# Fitting a minibinder to an aromatic patch on a nucleotidyltransferase

A surface that mixes aromatic rings with charged groups poses a chemical problem: a binder must cover the rings without stranding polar atoms away from water. The site on this Bacteroidota/Chlorobiota group nucleotidyltransferase is such a surface, made of a helix, a strand and nearby loops. The binder is a 63-residue minibinder.

Target sequence: MDKKYALNIAKRFSAEIKNIISAENVILFGSYAKGNYHKWSDIDIAIIVKNSNFDYFDIYKKLGAITLKLDTRIEPIIMDRTKDYSGFIESIKKEGIVIRS

Starting binder: GFSLRSIIRRLARELPADEKFLRQLYRAAREYGMPLDEVKSYLSPEQRTRFEEVVREAERRAQ

Folding the sequences together gives this model.
């Protein structure tokens, strides 16, 4: 039930950001993807981009406005696929739920 | 939501030598009123050195 809600919110979020940032993938990850969420858990959404030819902070400001409209538990994280030095993107792709491809 | 601090920490980890990030970080710190000493606390020694150059350049241009 709560996971179904998180999936719905992630799909709506993915639709809302189309005019803000060109996402290659949108992936729900974290506690909702793992199934160990609770009432106060963030809805972690990875936004994987082909390149980062934008101001990260300007984009995050616009994303914040969307979270206020949809659900303030949304935690958007922009990830440049050419800069996965920590392997974090690889982990998210393995463990997450693809919302947009 | 999410916090500016968490965004800074994540970007610093994922963009260790990215000068564009550091210039964007300086502008954001000024916009949101975050003390530069706090901003530096989230950076590696290499990033901090480069960030201080960014700050000096920006402050020189403001003269």
């Amino acid at each position: 039930m709560d996971k179904k809600y998180a999936l719905n919110i992630a799909k709506r979020f993915s639709a809302e950001i189309k005019n803000i940032i060109s996402a290659e993938n949108v992936i729900l990850f974290g506690s909702y993807a793992k199934g160990n969420y609770h009432k106060w858990s963030d809805i972690d959404i990875a936004i994987i981009v082909k390149n980062s030819n934008f101001d990260y902070f300007d984009i995050y400001k616009k994303l914040g406005a969307i979270t206020l409209k949809l659900d303030t538990r949304i935690e958007p994280i922009i990830m440049d696929r050419t800069k996965d030095y920590s392997g974090f993107i690889e982990s998210i792709k393995k463990e997450g739920i693809v919302i947009r491809s | 939501g999410f916090s500016l601090r968490s965004i800074i920490r994540r970007l610093a980890r994922e963009l260790p030598a990215d000068e564009k990030f550091l210039r964007q970080l300086y502008r954001a710190a000024r916009e949101y009123g975050m003390p530069l000493d706090e901003v530096k606390s989230y950076l590696s020694p290499e990033q901090r050195t480069r960030f201080e150059e960014v700050v000096r350049e920006a402050e020189r241009r403001a003269q």

All structures and binding changes here are computed, not measured in the lab. Each variant is built on and compared with the parent sequence, the best design up to that point. Edits always refer to binder positions.

## 1. L25A

L25, in the binder's second helix, rests against the target's F57. Carrying L25A, the binder is probably weaker than the parent sequence, which stays.

The variant has no reliably predicted placement on the target. Alanine is likely too short to cover the ring as leucine does.

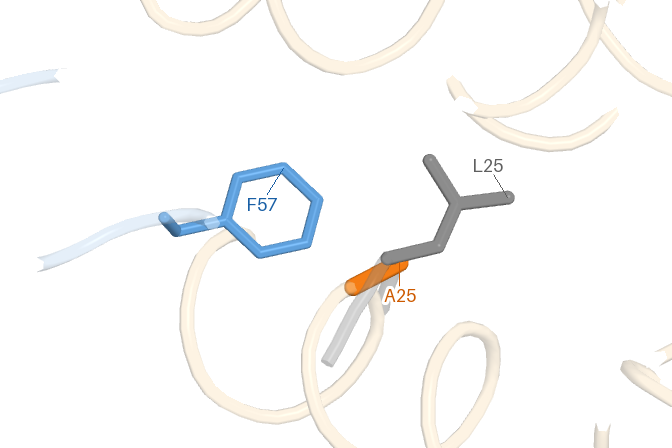
L25A near the target's F57, with the old side chain in gray, the new one in orange and target residues in blue. Only one of the repeated predictions is pictured each time, with dashes for its possible hydrogen bonds; the discussion ignores those that don't recur across predictions.

## 2. L15D

L15, in the loop after the binder's first helix, touches the target's Y56 and K83. The predicted consequence of L15D is weakened binding, and the edit is dropped.

No dependable binding arrangement emerges. Aspartate could in principle pair with lysine, but placing a charge against the tyrosine ring may cost more than that repays.

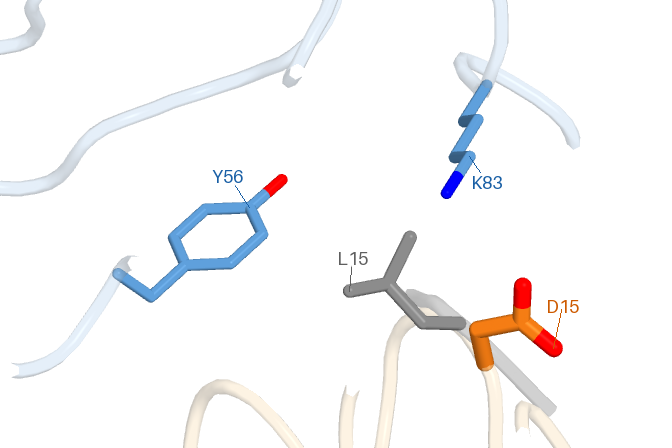
L15D beside the target's Y56 and K83.

## 3. R10L + D18W

The binder's R10, in the first helix, leans on the target's I77, while D18, in the loop, forms a salt bridge with the target's K83. The computed effect of R10L + D18W is strongly unfavorable for binding, so neither is kept.

The complex is too uncertain to read contacts from. Losing the salt bridge is a plausible cause, but this variant cannot separate the edits.

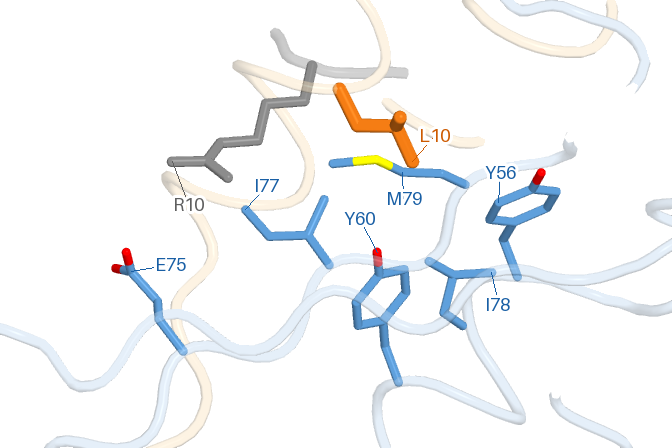
R10L with the target's Y56, Y60, E75 and I77.

## 4. Q24K + L25F

Q24, in the binder's second helix, hydrogen-bonds to the target's backbone at F54 and Y56 and touches its D55 and F57. Neighboring L25 meets the same F57 ring. Carrying Q24K + L25F, the binder is probably much weaker, and the parent sequence stands.

Its position on the target is unresolved. Lysine cannot both donate and accept hydrogen bonds as glutamine can, and phenylalanine may crowd the interface. Either could be responsible.

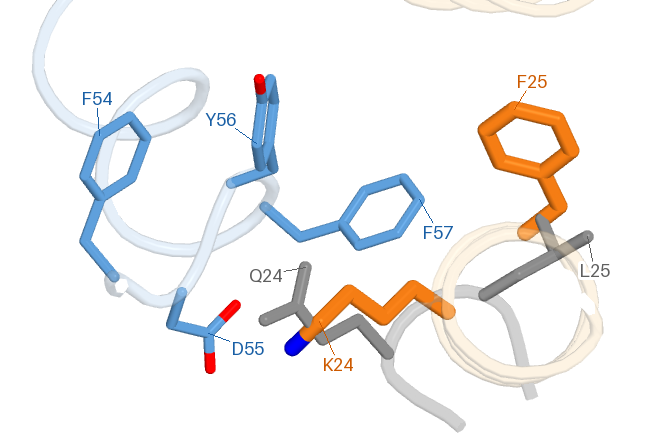
Q24K + L25F next to target residues F54 through F57.

## 5. F2W

F2, in the binder's N-terminal loop, lies against the target's Y60, G64 and P76, with a backbone hydrogen bond to its E75. The predicted consequence of F2W is strengthened binding, and this variant becomes the parent sequence.

W2 keeps those nonpolar contacts and reaches the target's L63, though the E75 bond disappears. Glycine has no side chain, so G64 likely leaves room that the larger ring fills better.

The rest of the interface shifts too. The binder's E14 and D18 gain hydrogen bonds to the target's Y60 and Y56, respectively, and its I7 meets the target's K61. The binder's R10, P16 and R27 lose their respective contacts with the target's I77, Y85 and D55.

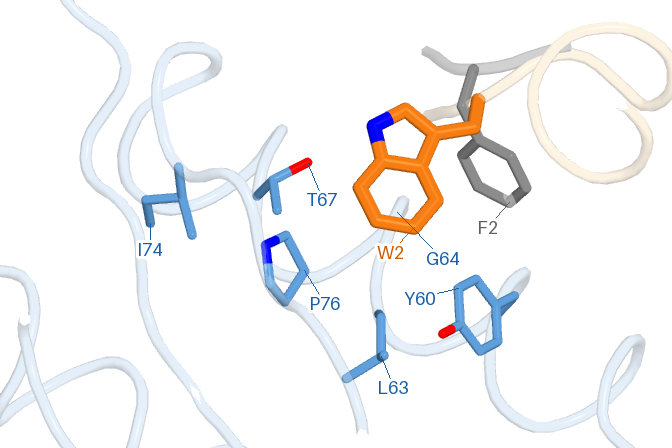
F2W, with the two binders overlaid, among the target's Y60, L63, G64 and P76.

## 6. K20Q

K20, early in the binder's second helix, hydrogen-bonds to the target's S52 backbone and touches its S52 and Y56. The computed effect of K20Q is favorable for binding, so the edit joins F2W in the parent sequence.

Q20 retains these contacts and adds hydrogen bonds to the target's F54 backbone and K83, while the binder's D18 loses its bond to the target's Y56. A neutral amide probably suits this spot because it can both donate and accept, and it brings no positive charge near K83.

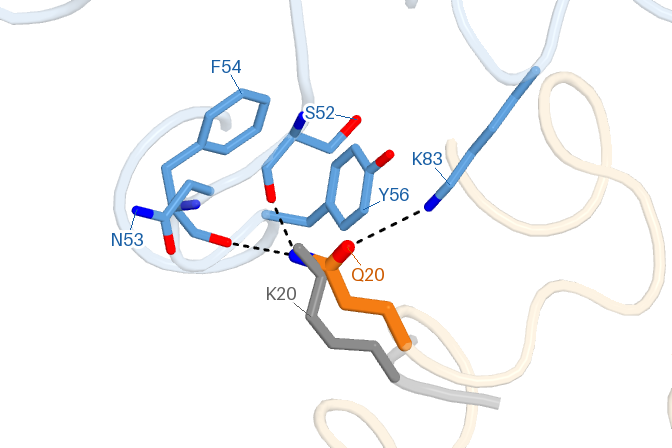
K20Q with the target's S52, F54, Y56 and K83.

## 7. Q24I

Here the binder's Q24, bonded to the target's F54 and Y56 backbone, is changed on its own. Carrying Q24I, the binder is probably far weaker than the parent sequence, and glutamine stays.

No trustworthy complex is predicted. Isoleucine might suit the target's nearby F57, but it offers the backbone no hydrogen-bonding partner.

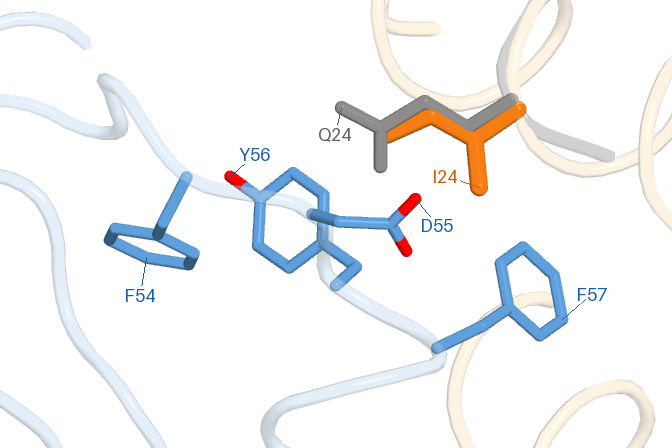
Q24I, with the two binders overlaid, beside target residues F54 through F57.

## 8. D18W

The binder's D18 still pairs with the target's K83. The predicted consequence of D18W is greatly weakened binding, and it is discarded.

The variant finds no clear placement. Tryptophan removes the charge and adds bulk, which could also account for variant 3, although R10L remains untested alone.

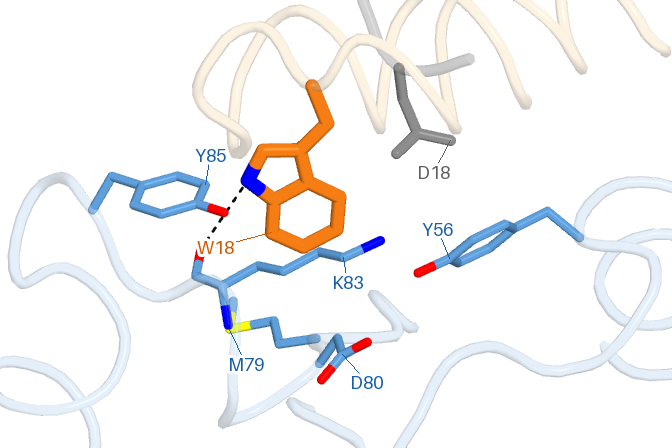
D18W with the target's Y56, K83 and Y85.

## 9. Q24W

The binder's Q24 sits beside the target's F57 while bonding to the adjacent backbone. The computed effect of Q24W is strongly unfavorable for binding, leaving the parent sequence unchanged.

The binding geometry is uncertain. Tryptophan has a hydrogen-bond donor, but its large, rigid ring probably cannot stand in for a small amide.

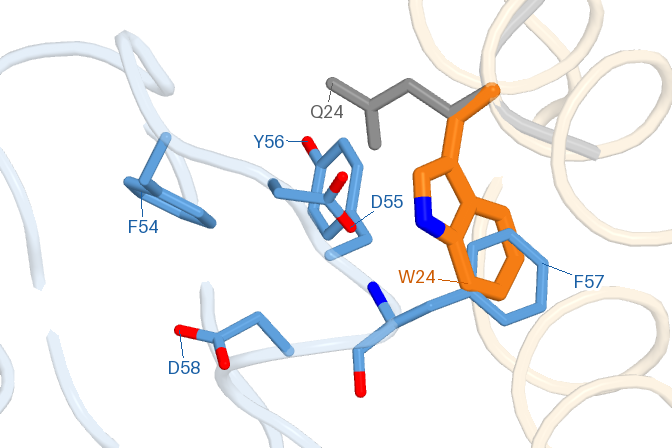
Q24W, with the two binders overlaid, near target residues F54 through D58.

## 10. L4F + E14Q

Both positions lie in the binder's first helix. L4 touches the target's F57, while E14 hydrogen-bonds to the target's Y60 and rests against its Y60 and I77. Carrying L4F + E14Q, the binder is probably much stronger, and both edits enter the parent sequence.

F4 stays on F57, and Q14 keeps the old contacts while adding a hydrogen bond to the target's P76 backbone. Elsewhere, the binder's W2 reaches the target's T67 and its R13 forms a salt bridge with the target's E75. Its Q20 no longer leans on the target's S52, but keeps the backbone bond.

Ring-to-ring contact may help at position 4, and the amide at 14 can donate to a backbone carbonyl as a carboxylate cannot. Neither edit is tried alone, so the credit belongs to the pair.

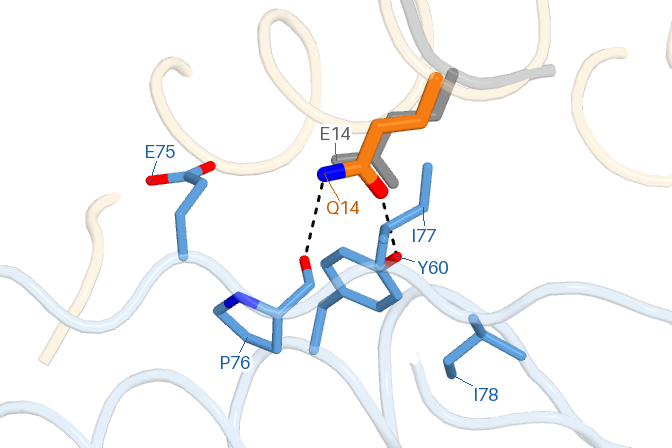
E14Q with the target's Y60, E75, P76 and I77.

## 11. Q24R

Besides its backbone bonds, the binder's Q24 touches the target's acidic D55. The predicted consequence of Q24R is greatly weakened binding, and the edit is set aside.

R24 forms a salt bridge with D55 and still touches the target's F57, but the backbone bonds are gone. The binder's Q20 also loses its bonds to the target's S52 and F54, and its W2 leaves the target's T67. One new charge pair apparently cannot replace this network.

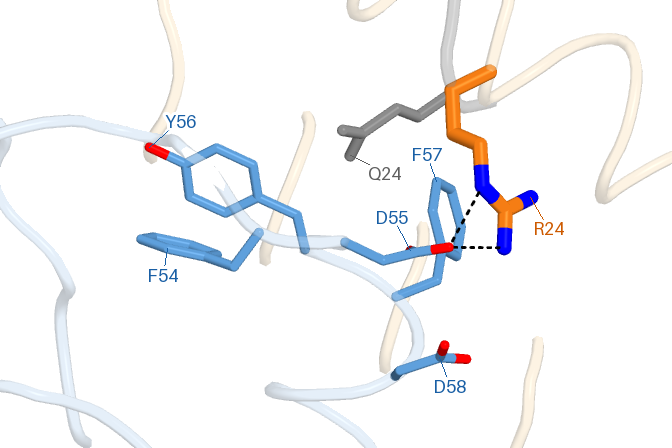
R24 replacing Q24 beside the target's F54, D55, Y56 and F57.

## 12. Q24W

This edit returns on a parent sequence that now includes F4 and Q14, with Q24 still bonded to the target's F54 and Y56 backbone. The computed effect is strongly unfavorable for binding, so Q24 remains.

Once more, no reliable complex appears. The improved first helix does not seem to compensate for losing this amide.

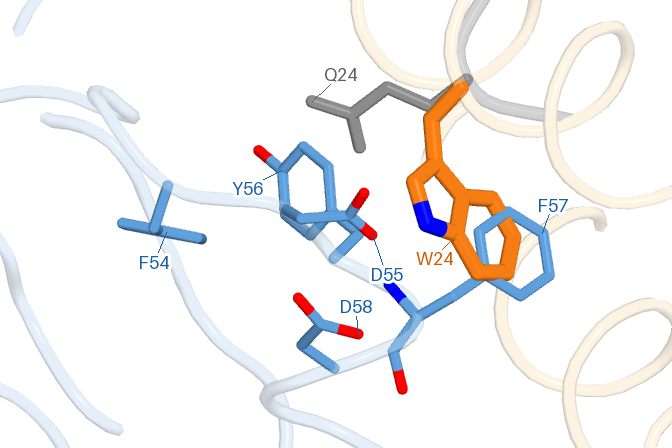
Q24W, with the two binders overlaid, alongside target residues F54 through D58.

## 13. F21V

F21, in the binder's second helix, contacts the target's F57. Carrying F21V, the binder is probably far weaker, and the parent sequence is retained.

V21 touches the target's Y56 instead, and the binder's Q24 also comes off F57. The binder's W2 and R13 lose the target's T67 and E75, respectively, while its P16 gains the target's K83 and Y85 and its Y32 reaches F57. Valine likely leaves a gap beside the ring, and the binder settles into a poorer fit.

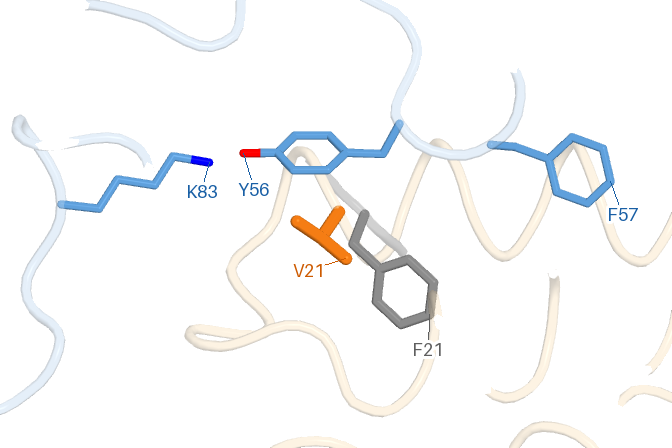
F21V with the target's Y56, F57 and K83.

## 14. R13N + D18E

The binder's R13 and D18 form salt bridges with the target's E75 and K83, respectively. The predicted consequence of R13N + D18E is greatly weakened binding, and neither edit is adopted.

N13 makes no lasting contact, while E18 keeps the bridge. The binder's Q14 gains a hydrogen bond to E75, and its I8 leaves the target's F57. The lost charge pair or the longer acid could each contribute.

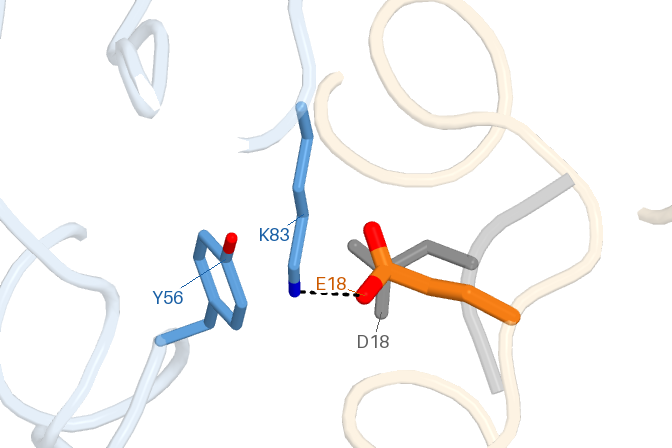
D18E beside the target's Y56 and K83.

## 15. L11P

L11, within the binder's first helix, sits against the target's Y56, F57 and Y60. The computed effect of L11P is strongly unfavorable for binding, and leucine stays.

The variant cannot be placed with confidence. Proline lacks the backbone NH that a helix needs, so it probably distorts the helix as well as removing a central nonpolar contact.

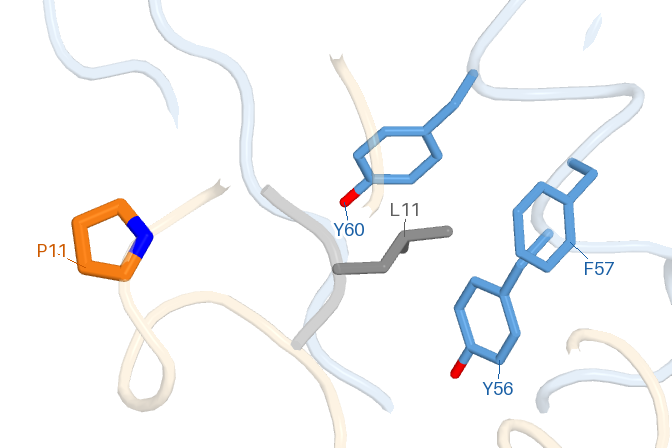
L11P, with the two binders overlaid, facing the target's Y56, F57 and Y60.

## 16. D18I

The binder's D18 supplies the negative charge opposite the target's K83. Carrying D18I, the binder is probably much weaker than the parent sequence, which is kept.

The predicted arrangement is unreliable. Isoleucine is smaller than the tryptophan tried earlier but equally unable to form the salt bridge, suggesting that bulk is not the whole problem.

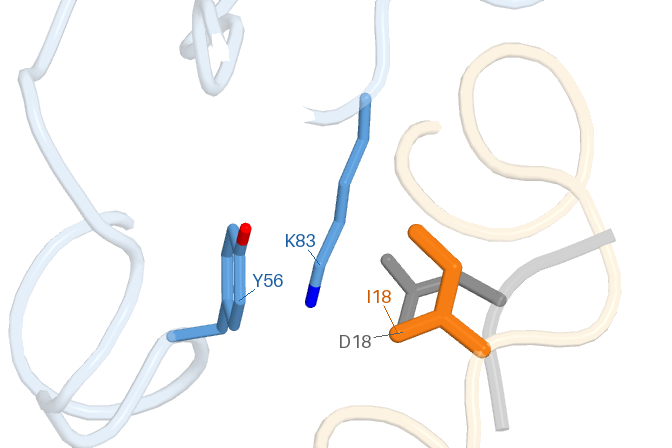
D18I near the target's Y56 and K83.

## 17. Q20N + F21V

The binder's Q20 touches the target's Y56 and hydrogen-bonds to its K83 and its S52 and F54 backbone, while F21 meets its F57. The predicted consequence of Q20N + F21V is greatly weakened binding, and both are dropped.

N20 only grazes S52 and Y56, and V21 again shifts to Y56. The binder's Q24 and L25 lose F57 and its R13 loses the target's E75, though its Y32 gains F57 and its R10 gains the target's Y60. Asparagine looks too short, but F21V alone already brings a large predicted loss, so the cost of Q20N is unknown.

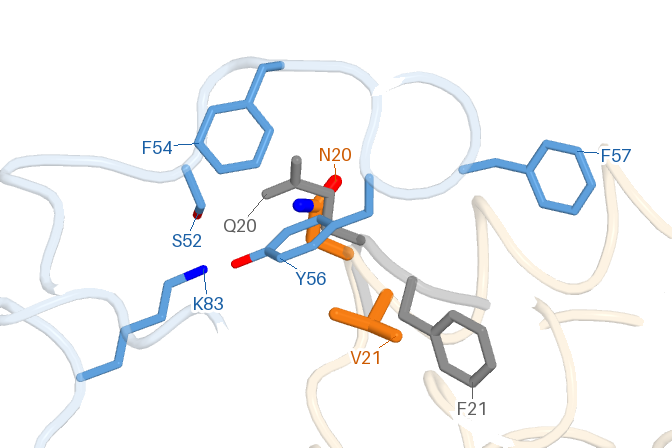
Q20N + F21V with the target's S52, F54, Y56, F57 and K83.

## 18. F4Y + R13Q

The binder's F4 touches the target's F57, and R13 pairs with the target's E75. The computed effect of F4Y + R13Q is strongly unfavorable for binding, so the parent sequence holds.

Y4 still meets F57, but Q13 has no stable partner and the binder's W2 loses the target's T67. As in variant 14, the R13 salt bridge vanishes, which suggests that it matters, though neither variant isolates it.

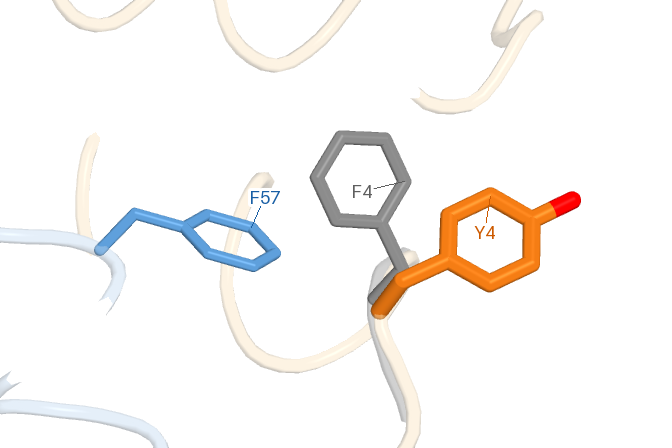
F4Y beside the target's F57.

## 19. D18E

The binder's D18, paired with the target's K83, is lengthened by one methylene group. Carrying D18E alone, the binder is probably far weaker, and aspartate stays.

E18 keeps the salt bridge and lies against K83, but the binder's Q20 loses its bond to that lysine and its I8 leaves the target's F57. Charge alone seems insufficient: the longer acid may disturb the arrangement around K83. This edit could therefore explain variant 14 without R13N.

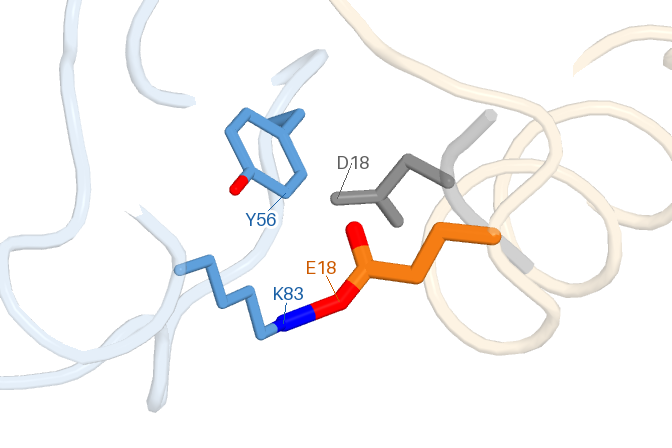
D18E with the target's Y56 and K83.

## What this target wants from a binder

The best design carries F2W + L4F + E14Q + K20Q. It is predicted to bind much more strongly than the starting binder, with a confidently modelled interface.

Final binder: GWSFRSIIRRLARQLPADEQFLRQLYRAAREYGMPLDEVKSYLSPEQRTRFEEVVREAERRAQ

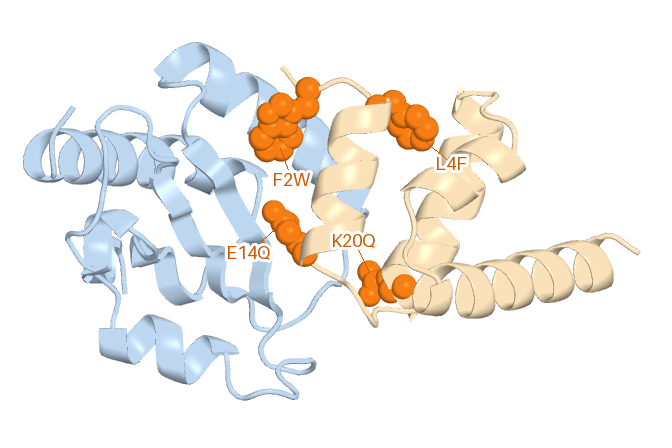
The final complex, with the target in pale blue, the binder in pale orange and side chains that differ from the start as orange spheres.

The predictions favor substantial nonpolar side chains around the target's Y56, F57 and Y60. The binder's F4, I7, I8, L11, F21, L25 and A28 surround F57, its L15 covers Y56, and its W2 fills the space by the target's G64.

Around that core, they favor glutamines that reach the target's backbone: Q20 and Q24 at S52, F54 and Y56, and Q14, introduced together with F4, at P76. They also favor aspartate specifically at binder position 18, opposite the target's K83. The binder's R10 and R13 both pair with the target's E75 in the final model, though their individual value is untested.

The predictions argue against shrinking the binder's F21 or L25, putting a charge at position 15 or proline at 11, and replacing Q24 or D18, even with a residue that offers a salt bridge.